The target was a YlxR family protein from Pseudomonadota: MTAIKHVPLRTCAGTGQKHPQSALLRFVNVQGVPTPEVMLGATRAPGRGVYVLPTPEALAAAVKRKAFANRIKTNRPPVGWDEILPFLKNR

The starting binder was a nanobody, numbered sequentially along its chain: DVQLVESGGGLVQAGGSLRLSCAASGFTFSDYPMYWGRQAPGKGREWVSGISEDGSKTAYASSVKGRFTISRDNAKNTLYLQMNNLKPEDTALYYCVKLDLYLLRRTLVLNKDNYWGQGTQVTVSS

Modelled complex:
Amino acid sequence: MTAIKHVPLRTCAGTGQKHPQSALLRFVNVQGVPTPEVMLGATRAPGRGVYVLPTPEALAAAVKRKAFANRIKTNRPPVGWDEILPFLKNR
Amino acid sequence: DVQLVESGGGLVQAGGSLRLSCAASGFTFSDYPMYWGRQAPGKGREWVSGISEDGSKTAYASSVKGRFTISRDNAKNTLYLQMNNLKPEDTALYYCVKLDLYLLRRTLVLNKDNYWGQGTQVTVSS
């Protein structure tokens, strides 16, 4: 029997569009640097998060809109796409 | 079952070097990007470095860039971290992580829970 899962929708902070939460990277405050929680291991990171599509364009747009400053109270730049890319298995 | 066993930690004076190893088993090592994380006493975890499946792409946290080098030997199922010019703030438990995360039609898919090993302690004295 194959189970069907419903995944909550979340707004991408870069595009403003809703997506399944599973399609988004959740960024959390790691010592002042917004960091995808997946880079911290499988442990769910506490605190408020910012959801962003895993694309360079969405990340740049989230920075331009000050999503990290507004939601998780940091002005430091997030971990960039070049630092995230090695953590994605081949597409 | 997935197993990740870190080694190579120890006590070293500031300015010194260590090479960490992570022996992997229970999965096809060359199919997965890998990374190193660390956790200093009384602090949360932070990422240190990541490497793609074939080793062609690497990334480093700004605090270690230029001093640390990640590499892998897919024939030996082993991940490495060469740490040079060590500083007291590098003192931490270092662990490697298998990440099974990919995009399928713009959906992130996590096939299994990510795993990390028990870690190897690095202590840098001044």
């Amino acid at each position: 029997m194959t189970a069907i899962k419903h995944v909550p929708l979340r707004t991408c902070a870069g595009t403003g569009q809703k997506h399944p939460q599973s399609a988004l990277l959740r960024f959390v405050n790691v010592q002042g640097v917004p960091t995808p929680e997946v880079m911290l291991g499988a442990t769910r990171a506490p605190g408020r998060g910012v959801y962003v599509l895993p694309t360079p364009e969405a990340l740049a747009a989230a920075v331009k809109r000050k999503a990290f400053a507004n939601r998780i109270k940091t002005n430091r730049p997030p971990v960039g796409w070049d630092e995230i890319l090695p953590f994605l298995k081949n597409r | 079952d997935v197993q990740l066993v870190e080694s190579g930690g120890g006590l070293v004076q500031a300015g010194g070097s260590l090479r960490l190893s992570c022996a992997a088993s229970g999965f096809t090592f060359s199919d997965y990007p890998m990374y190193w994380g660390r956790q200093a006493p009384g602090k949360g975890r932070e990422w240190v470095s990541g490497i793609s499946e074939d080793g062609s792409k690497t990334a480093y946290a700004s605090s270690v860039k230029g001093r640390f080098t990640i590499s892998r030997d897919n024939a030996k199922n082993t991940l490495y971290l060469q740490m040079n010019n060590l500083k007291p703030e590098d003192t931490a438990l270092y662990y490697c992580v298998k990440l099974d995360l990919y995009l399928l039609r713009r959906t992130l898919v996590l096939n299994k829970d990510n795993y990390w090993g028990q870690g190897t302690q690095v202590t840098v004295s001044s």

Every structure and every effect on binding described here came from computation, not from an experiment.

## Candidate 1: Leu108 to Gly

The first mutation, Leu108 to Gly, removed a side chain in the binder's CDR3 loop that rested against the target's Ala23, Leu24, Leu25 and Pro54. According to the prediction, this candidate bound worse than the parent sequence, the best design so far, and it was dropped. It could not be placed reliably on the target. Glycine probably left a hydrophobic patch uncovered, and may also have loosened the loop.

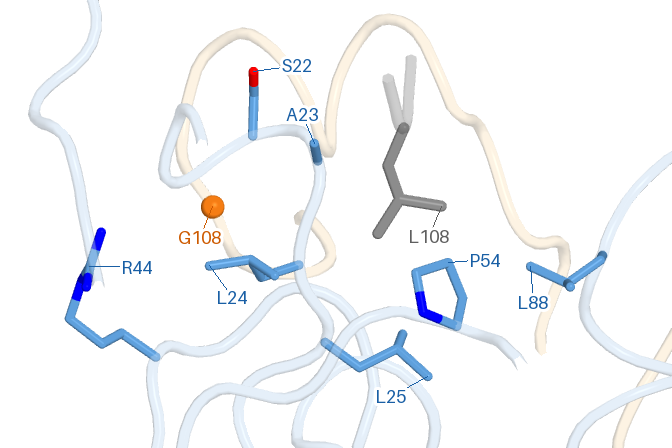
Leu108 to Gly overlaid on the parent's pose, with the old side chain in gray, the new residue in orange and target residues, including Ala23, Leu24, Leu25 and Pro54, in blue. Each close-up shows one of several predicted models, with close polar atoms joined by dashes; the text goes by what most predictions agree on, which may be fewer bonds.

## Candidate 2: Tyr102 to Trp

Tyr102 to Trp enlarged a CDR3 ring that lay against the target's Lys89. The binder carrying it underperformed the parent sequence in predicted binding. Its position on the target was uncertain, so contacts could not explain the loss, though the bulkier ring may have been hard to accommodate.

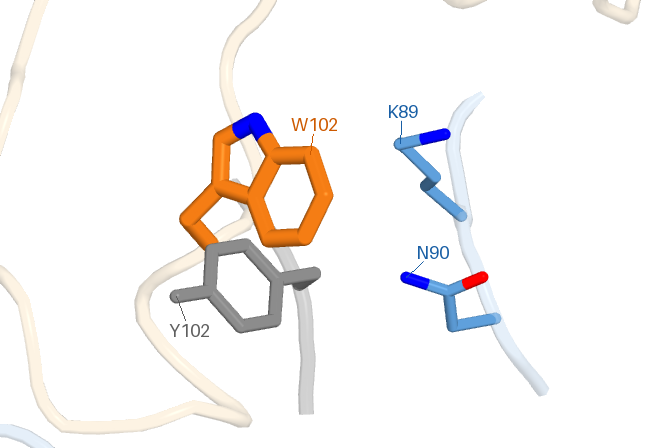
Tyr102 to Trp, with the target's Lys89 and Asn90.

## Candidate 3: Pro33 to Ala and Leu103 to Val

Pro33 to Ala changed a CDR1 residue touching the target's Phe87 and Lys89, while Leu103 to Val shortened a CDR3 side chain on the target's Pro54. The binder was now predicted to bind less readily, and no dependable arrangement of the complex emerged. Both mutations trimmed nonpolar surface, and either could have been responsible.

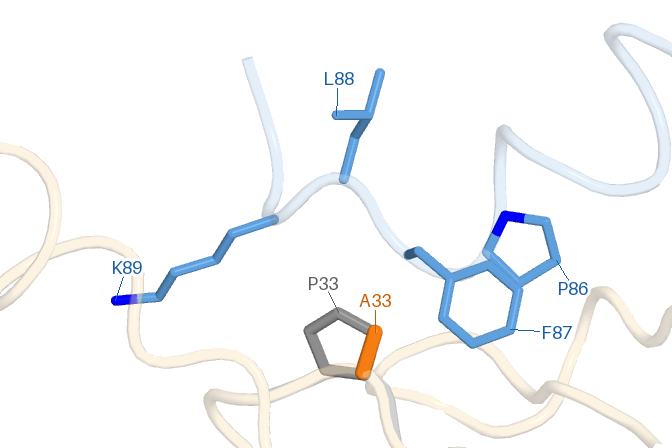
Pro33 to Ala overlaid on the parent's pose, beside target residues Pro86 to Lys89.

## Candidate 4: Asp31 to Tyr

Asp31 in CDR1 only grazed the target's Lys89. Under Asp31 to Tyr, the modelled interface became weaker, with no well-defined geometry. Opposite charges attract even without close contact, so the aspartate may have helped near the lysine in a way that a neutral ring could not.

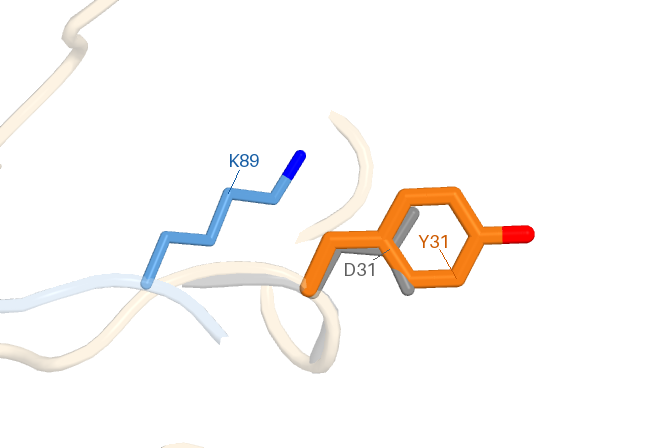
Asp31 to Tyr overlaid on the parent's pose, near the target's Lys89.

## Candidate 5: Gly50 to Glu and Leu99 to Phe

This candidate combined Gly50 to Glu in CDR2 with Leu99 to Phe in CDR3. The glycine had brushed the target's Pro86 and Phe87, and the leucine had leaned on that same phenylalanine. Following the two mutations, predicted binding was reduced, and the binder's placement was unclear. Either larger side chain could have crowded Phe87, and the glutamate would also have brought a charge to a nonpolar surface.

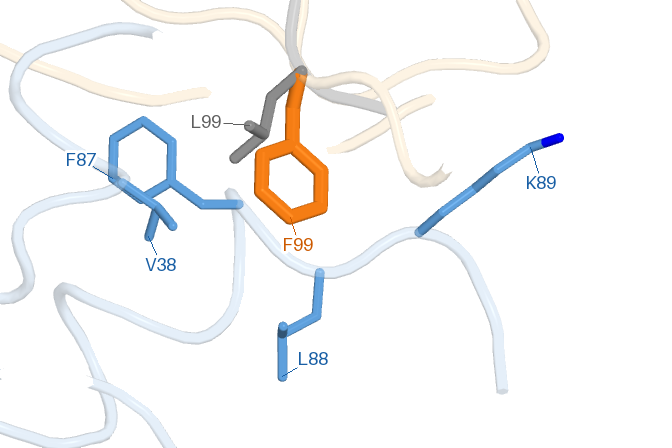
Leu99 to Phe overlaid on the parent's pose, with the target's Val38, Phe87, Leu88 and Lys89.

## Candidate 6: Pro33 to Val and Tyr102 to Glu

Pro33 to Val and Tyr102 to Glu altered two binder residues that met the target's Lys89, with the proline also touching Phe87. With this pair, the binder appeared to bind less tightly in the prediction. Glutamate can pair with lysine in principle, but there was no trustworthy structure to show that it did. Lost packing at either position may have been the cause.

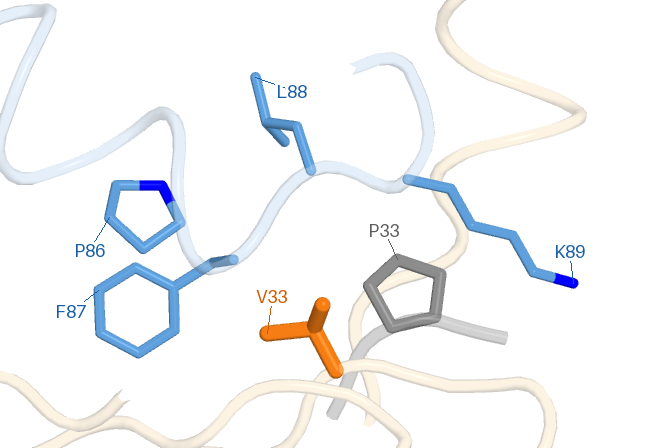
Pro33 to Val, with the target's Pro86, Phe87, Leu88 and Lys89.

## Candidate 7: Leu103 to Tyr and Asn114 to Arg

Both Leu103 to Tyr and Asn114 to Arg fell in CDR3, where the leucine sat on the target's Pro54 and the asparagine made glancing contact with Gly41 and Ala42. The prediction had this candidate binding worse than the parent sequence. Its contacts could not be established. Both replacements were larger, so crowding was plausible, but their effects could not be separated.

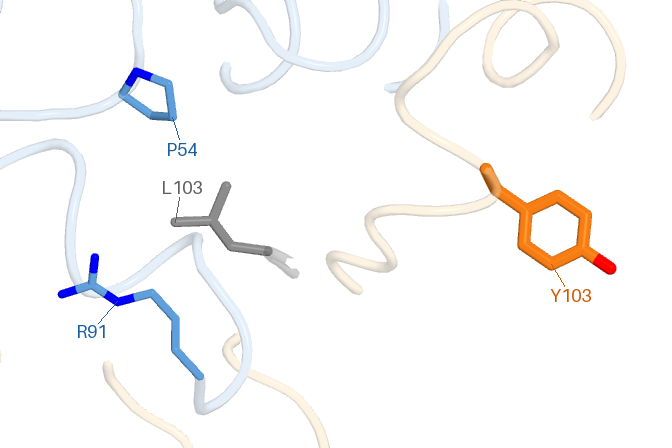
Leu103 to Tyr overlaid on the parent's pose, with the target's Pro54 and Arg91.

## Candidate 8: Tyr35 to Asn

Tyr35 in CDR1 hydrogen-bonded to the target's backbone from Val38 through Gly41 and pressed against Met39 and Phe87. Carrying Tyr35 to Asn, the binder fell short of the parent sequence in computed binding, and the prediction did not settle on a way of docking it. Asparagine was probably too short to reach the same backbone and too polar to replace the ring against two hydrophobic side chains.

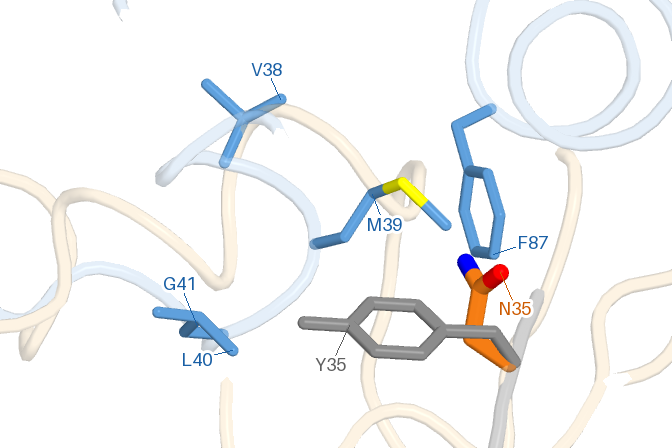
Tyr35 to Asn overlaid on the parent's pose, with target residues Val38 through Gly41 and Phe87.

## Candidate 9: Pro33 to Val and Leu108 to Gly

Pro33 to Val changed the binder's contact with the target's Phe87 and Lys89, and Leu108 to Gly removed the side chain covering Ala23, Leu24, Leu25 and Pro54. The resulting binder was expected to engage the target less readily, so the starting design remained the parent sequence. No reliable complex was obtained. The glycine mutation had already been unfavorable alone, so this result said little about the valine.

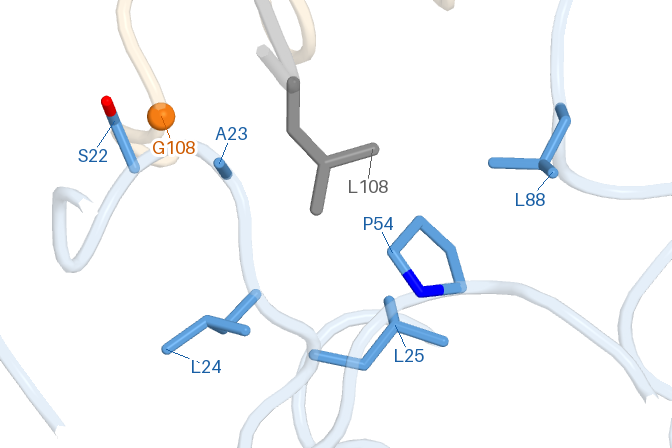
Leu108 to Gly overlaid on the parent's pose, with target residues including Ala23, Leu24, Leu25 and Pro54.

## Candidate 10: Tyr32 to Asp and Tyr35 to Met

Two CDR1 rings were replaced together, by Tyr32 to Asp and Tyr35 to Met. The first had rested on the target's Lys89. The second had touched Met39 and Phe87 while hydrogen-bonding to the nearby target backbone. Under these mutations, the predicted interface became stronger, and the candidate became the parent sequence.

Asp32 formed a salt bridge with the target's Lys89, which also gained a salt bridge from the binder's Asp100 and a hydrogen bond from the backbone of its Asp31. Met35 gave up the tyrosine's hydrogen bonds but stayed against Met39 and Phe87. Elsewhere, the binder's Leu101 lost its packing against the target's Val38, as did Leu108 against Leu24.

Acidic groups around the lysine were a plausible source of the gain, although neither mutation was tested alone. Set beside the asparagine result, this suggested that hydrophobic packing mattered more than hydrogen bonding at position 35.

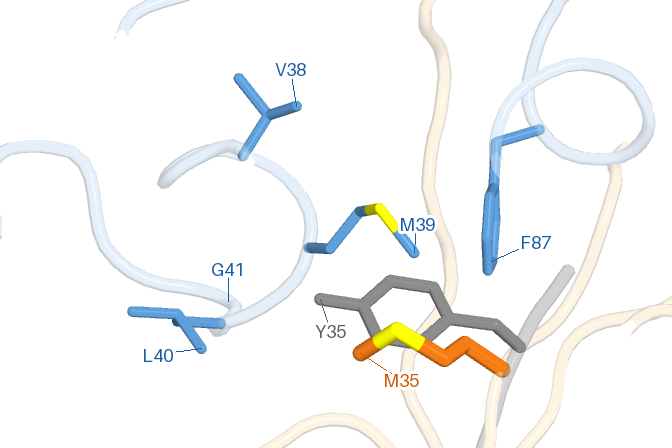
Tyr35 to Met, with the target's Val38, Met39, Leu40, Gly41 and Phe87.

## Candidate 11: Met35 to Asp

Met35 to Asp put a short, charged side chain where the binder's methionine met the target's Met39 and Phe87. Following this mutation, predicted binding was greatly reduced, and the parent sequence kept its methionine. The bound structure was uncertain, but the likely reason was familiar: stripping water from a carboxylate is costly, and nonpolar neighbors offer little in return. Both short polar residues tried here had now fared poorly.

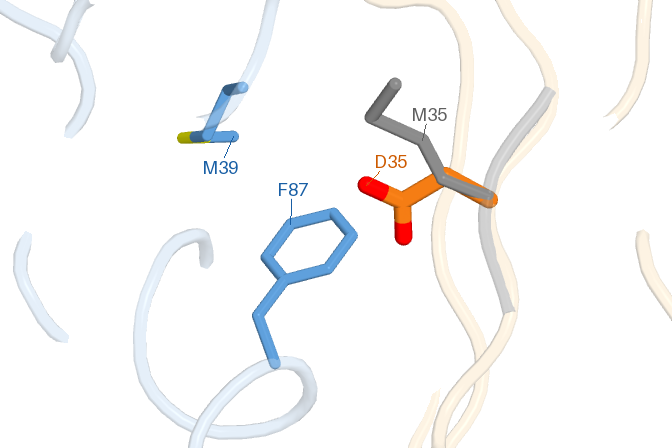
Met35 to Asp overlaid on the parent's pose, with the target's Met39 and Phe87.

## Candidate 12: Thr58 to Ser and Leu103 to Phe

Thr58 to Ser took a methyl group from a CDR2 residue that skimmed the target's Pro86. Leu103 to Phe enlarged the CDR3 side chain lying on the target's Pro54. With both, the modelled binder appeared to hold the target far less tightly, and the pair was set aside. Without a credible placement, contacts could not explain the drop or assign it to one mutation.

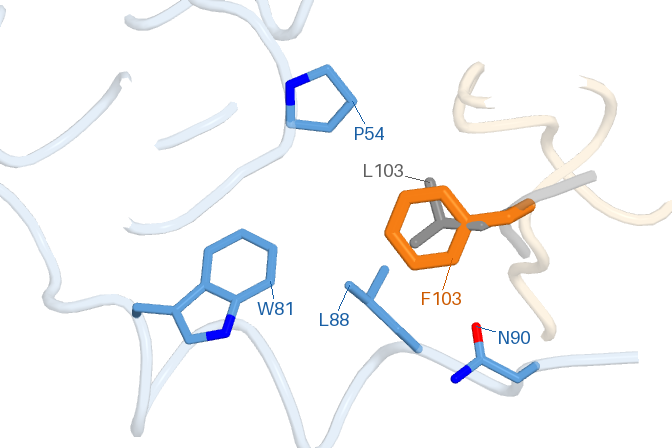
Leu103 to Phe, with the target's Pro54, Trp81, Leu88 and Asn90.

## Candidate 13: Thr58 to Ser and Leu104 to Asp

Here Thr58 to Ser, at the fringe of the target's Pro86, was paired with Leu104 to Asp, at a CDR3 position with no lasting target contact. According to the prediction, this candidate bound better than the parent sequence, and both mutations were carried forward.

Ser58 still only brushed Pro86, and Asp104 made no consistent contact either. The one addition was packing between the binder's framework residue Trp116 and the target's Leu40, so the mutated residues' own contacts did not explain the gain. An exposed aspartate may have suited the loop better than an exposed leucine, but the serine could also have contributed.

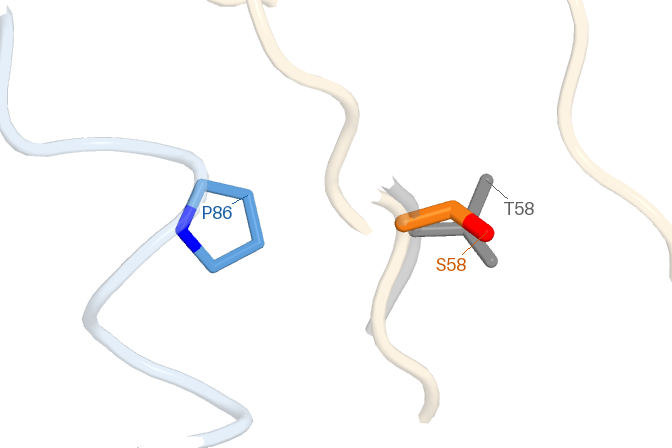
Thr58 to Ser, beside the target's Pro86.

## Candidate 14: Leu103 to Phe

In the new parent sequence, the binder's Leu103 made only light contact with the target's Leu88 and Lys89. The candidate carrying Leu103 to Phe outperformed that parent in predicted binding and replaced it.

Phe103 itself just grazed the target's Ala23. The binder's Pro33 gained packing against the target's Pro86, while its Trp47 lost packing against Phe87, changes that offered no clear explanation. The comparison with candidate 12 taught more: the two differed only in having Asp or Leu at position 104, yet they fared very differently. A residue with no steady contact of its own could evidently matter, perhaps by shaping how CDR3 presented its neighbors.

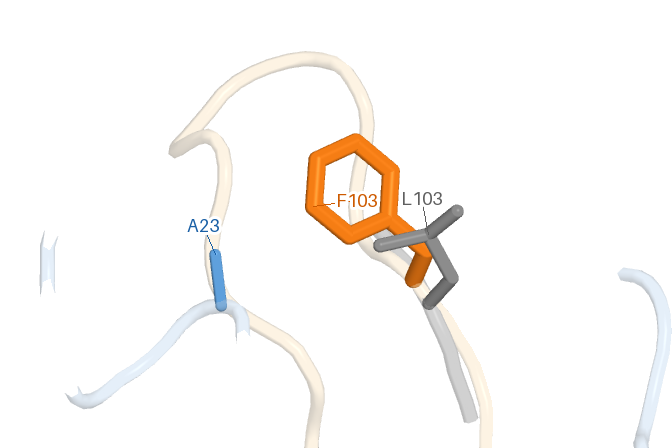
Leu103 to Phe, near the target's Ala23.

## Candidate 15: Lys112 to Phe

Lys112 in CDR3 hydrogen-bonded to the backbone of the target's Leu24 and lay against Val38. After Lys112 to Phe, the binder was predicted to bind more readily, and this became the parent sequence.

The ring kept the Val38 contact without the hydrogen bond. Along the loop, Phe103 now settled against the target's Pro54 and Thr55, and Arg105 also reached Thr55, while Leu99 lost its packing against Val38. A nonpolar ring probably suited the valine better than a charged lysine had, and the added CDR3 contacts may have helped too.

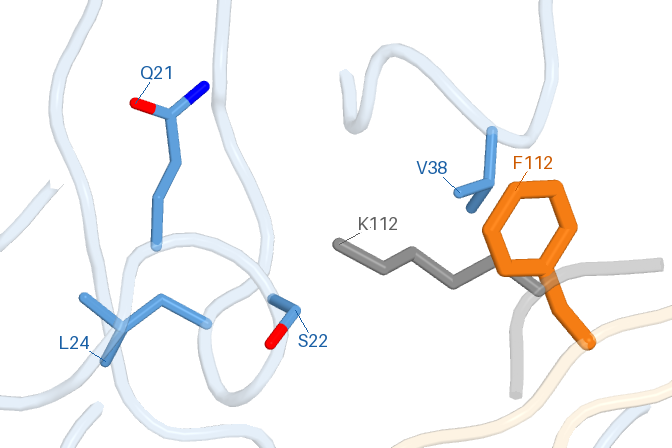
Lys112 to Phe, with the target's Gln21, Ser22, Leu24 and Val38.

## Candidate 16: Pro33 to Val

Pro33 to Val was now tested alone, with the binder's proline nestled against the target's Pro86, Phe87 and Lys89. Under this mutation, the computed interface became far weaker, and the proline stayed. The new contacts could not be determined. Proline's compact ring and restricted backbone may have held CDR1 in a shape that fitted this stretch of the target, in keeping with the losses in every candidate that replaced it.

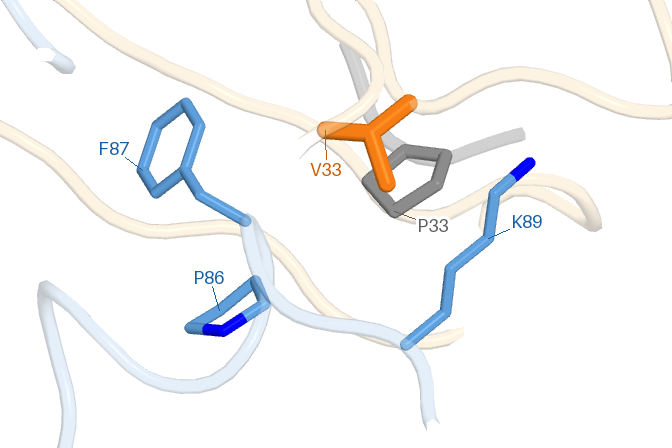
Pro33 to Val, with the target's Pro86, Phe87 and Lys89.

## Candidate 17: Leu101 to Asn

Leu101 in CDR3 made backbone-to-backbone hydrogen bonds with the target's Phe87 and Lys89, and packed against Phe87 and Leu88. With Leu101 to Asn, the binder appeared to bind far less tightly in the prediction, and the mutation was not kept.

Asn101 hydrogen-bonded to the backbone of the target's Val38 and Phe87, rested on Val38 and retained the backbone bond to Lys89. But the binder shifted. Although its Trp47 regained Phe87, Asp31 lost its bond to Lys89 and Pro33 came away from Pro86 and Phe87. The new polar contacts apparently could not make up for the disturbed hydrophobic fit.

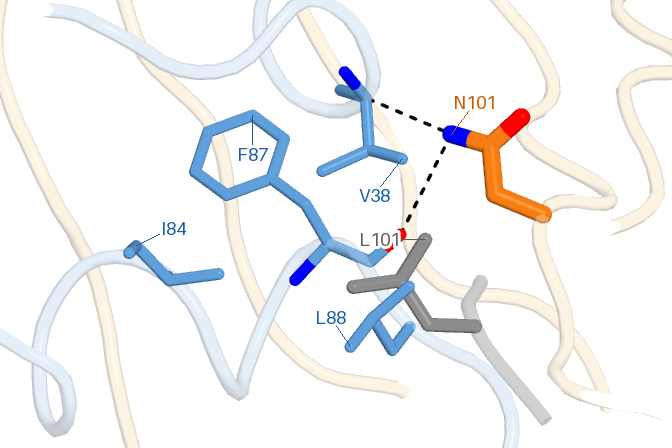
Leu101 to Asn, with the target's Val38, Ile84, Phe87 and Leu88.

## Candidate 18: Ser58 to Leu and Phe112 to Tyr

Ser58 to Leu enlarged the CDR2 residue at the edge of the target's Pro86, and Phe112 to Tyr added a hydroxyl to the CDR3 ring on the target's Val38. Following these mutations, predicted binding was essentially unaltered, and the parent sequence was retained. Leu58 still made only slight contact with Pro86, and Tyr112 stayed on Val38. Both substitutions seemed to be tolerated, although opposing effects could have cancelled.

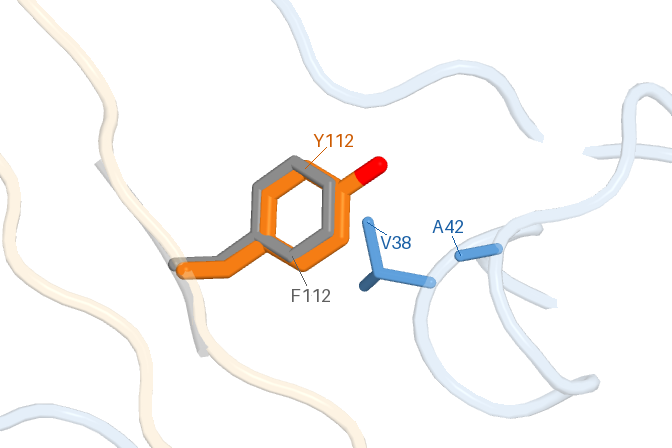
Phe112 to Tyr, with the target's Val38 and Ala42.

## What the target wanted

The best design overall was candidate 15: DVQLVESGGGLVQAGGSLRLSCAASGFTFSDDPMMWGRQAPGKGREWVSGISEDGSKSAYASSVKGRFTISRDNAKNTLYLQMNNLKPEDTALYYCVKLDLYFDRRTLVLNFDNYWGQGTQVTVSS

It carried Tyr32 to Asp, Tyr35 to Met, Thr58 to Ser, Leu103 to Phe, Leu104 to Asp and Lys112 to Phe. It was predicted to bind far better than the starting nanobody, and its interface was modelled with confidence.

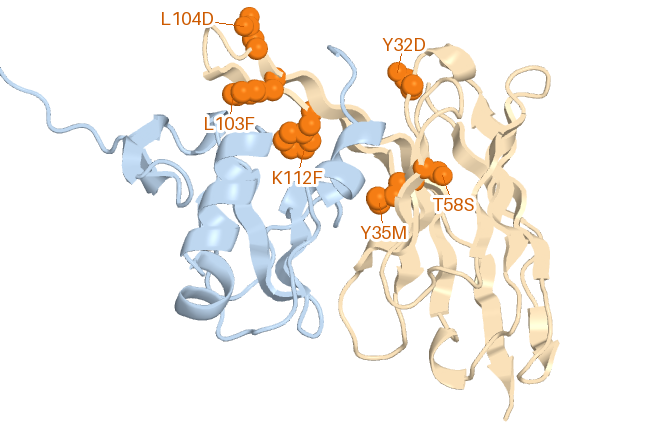
The whole final complex, with the target in pale blue, the binder in pale orange and the side chains that differ from the start as orange spheres.

The predictions favored a hydrophobic center over the target's Met39 and its Pro86, Phe87 and Leu88. The binder covered this area with Pro33, Met35, Trp47, Leu99 and Leu101. The clearest preferences were for proline at 33, a sizeable nonpolar side chain at 35 and leucine at 101. Beside this center, they favored aspartates at binder positions 31, 32 and 100 around the target's Lys89, with Asp32 making the salt bridge in the final model.

The rest of CDR3 extended the interface. An aromatic ring at 112 suited the target's Val38, Leu110 covered its Ala23, Leu25 and Pro54, and Arg105 paired with its Glu57. Phe103 lay on the target's Pro54 and Thr55, but was favored only alongside the binder's Asp104.

The predictions argued against short polar residues at 35 or 101, replacing Pro33, trading Asp31 for tyrosine, enlarging Tyr102 to tryptophan and cutting Leu108 back to glycine. On the whole, they favored keeping nonpolar side chains fitted to this target's nonpolar surface, even at the cost of a side-chain hydrogen bond.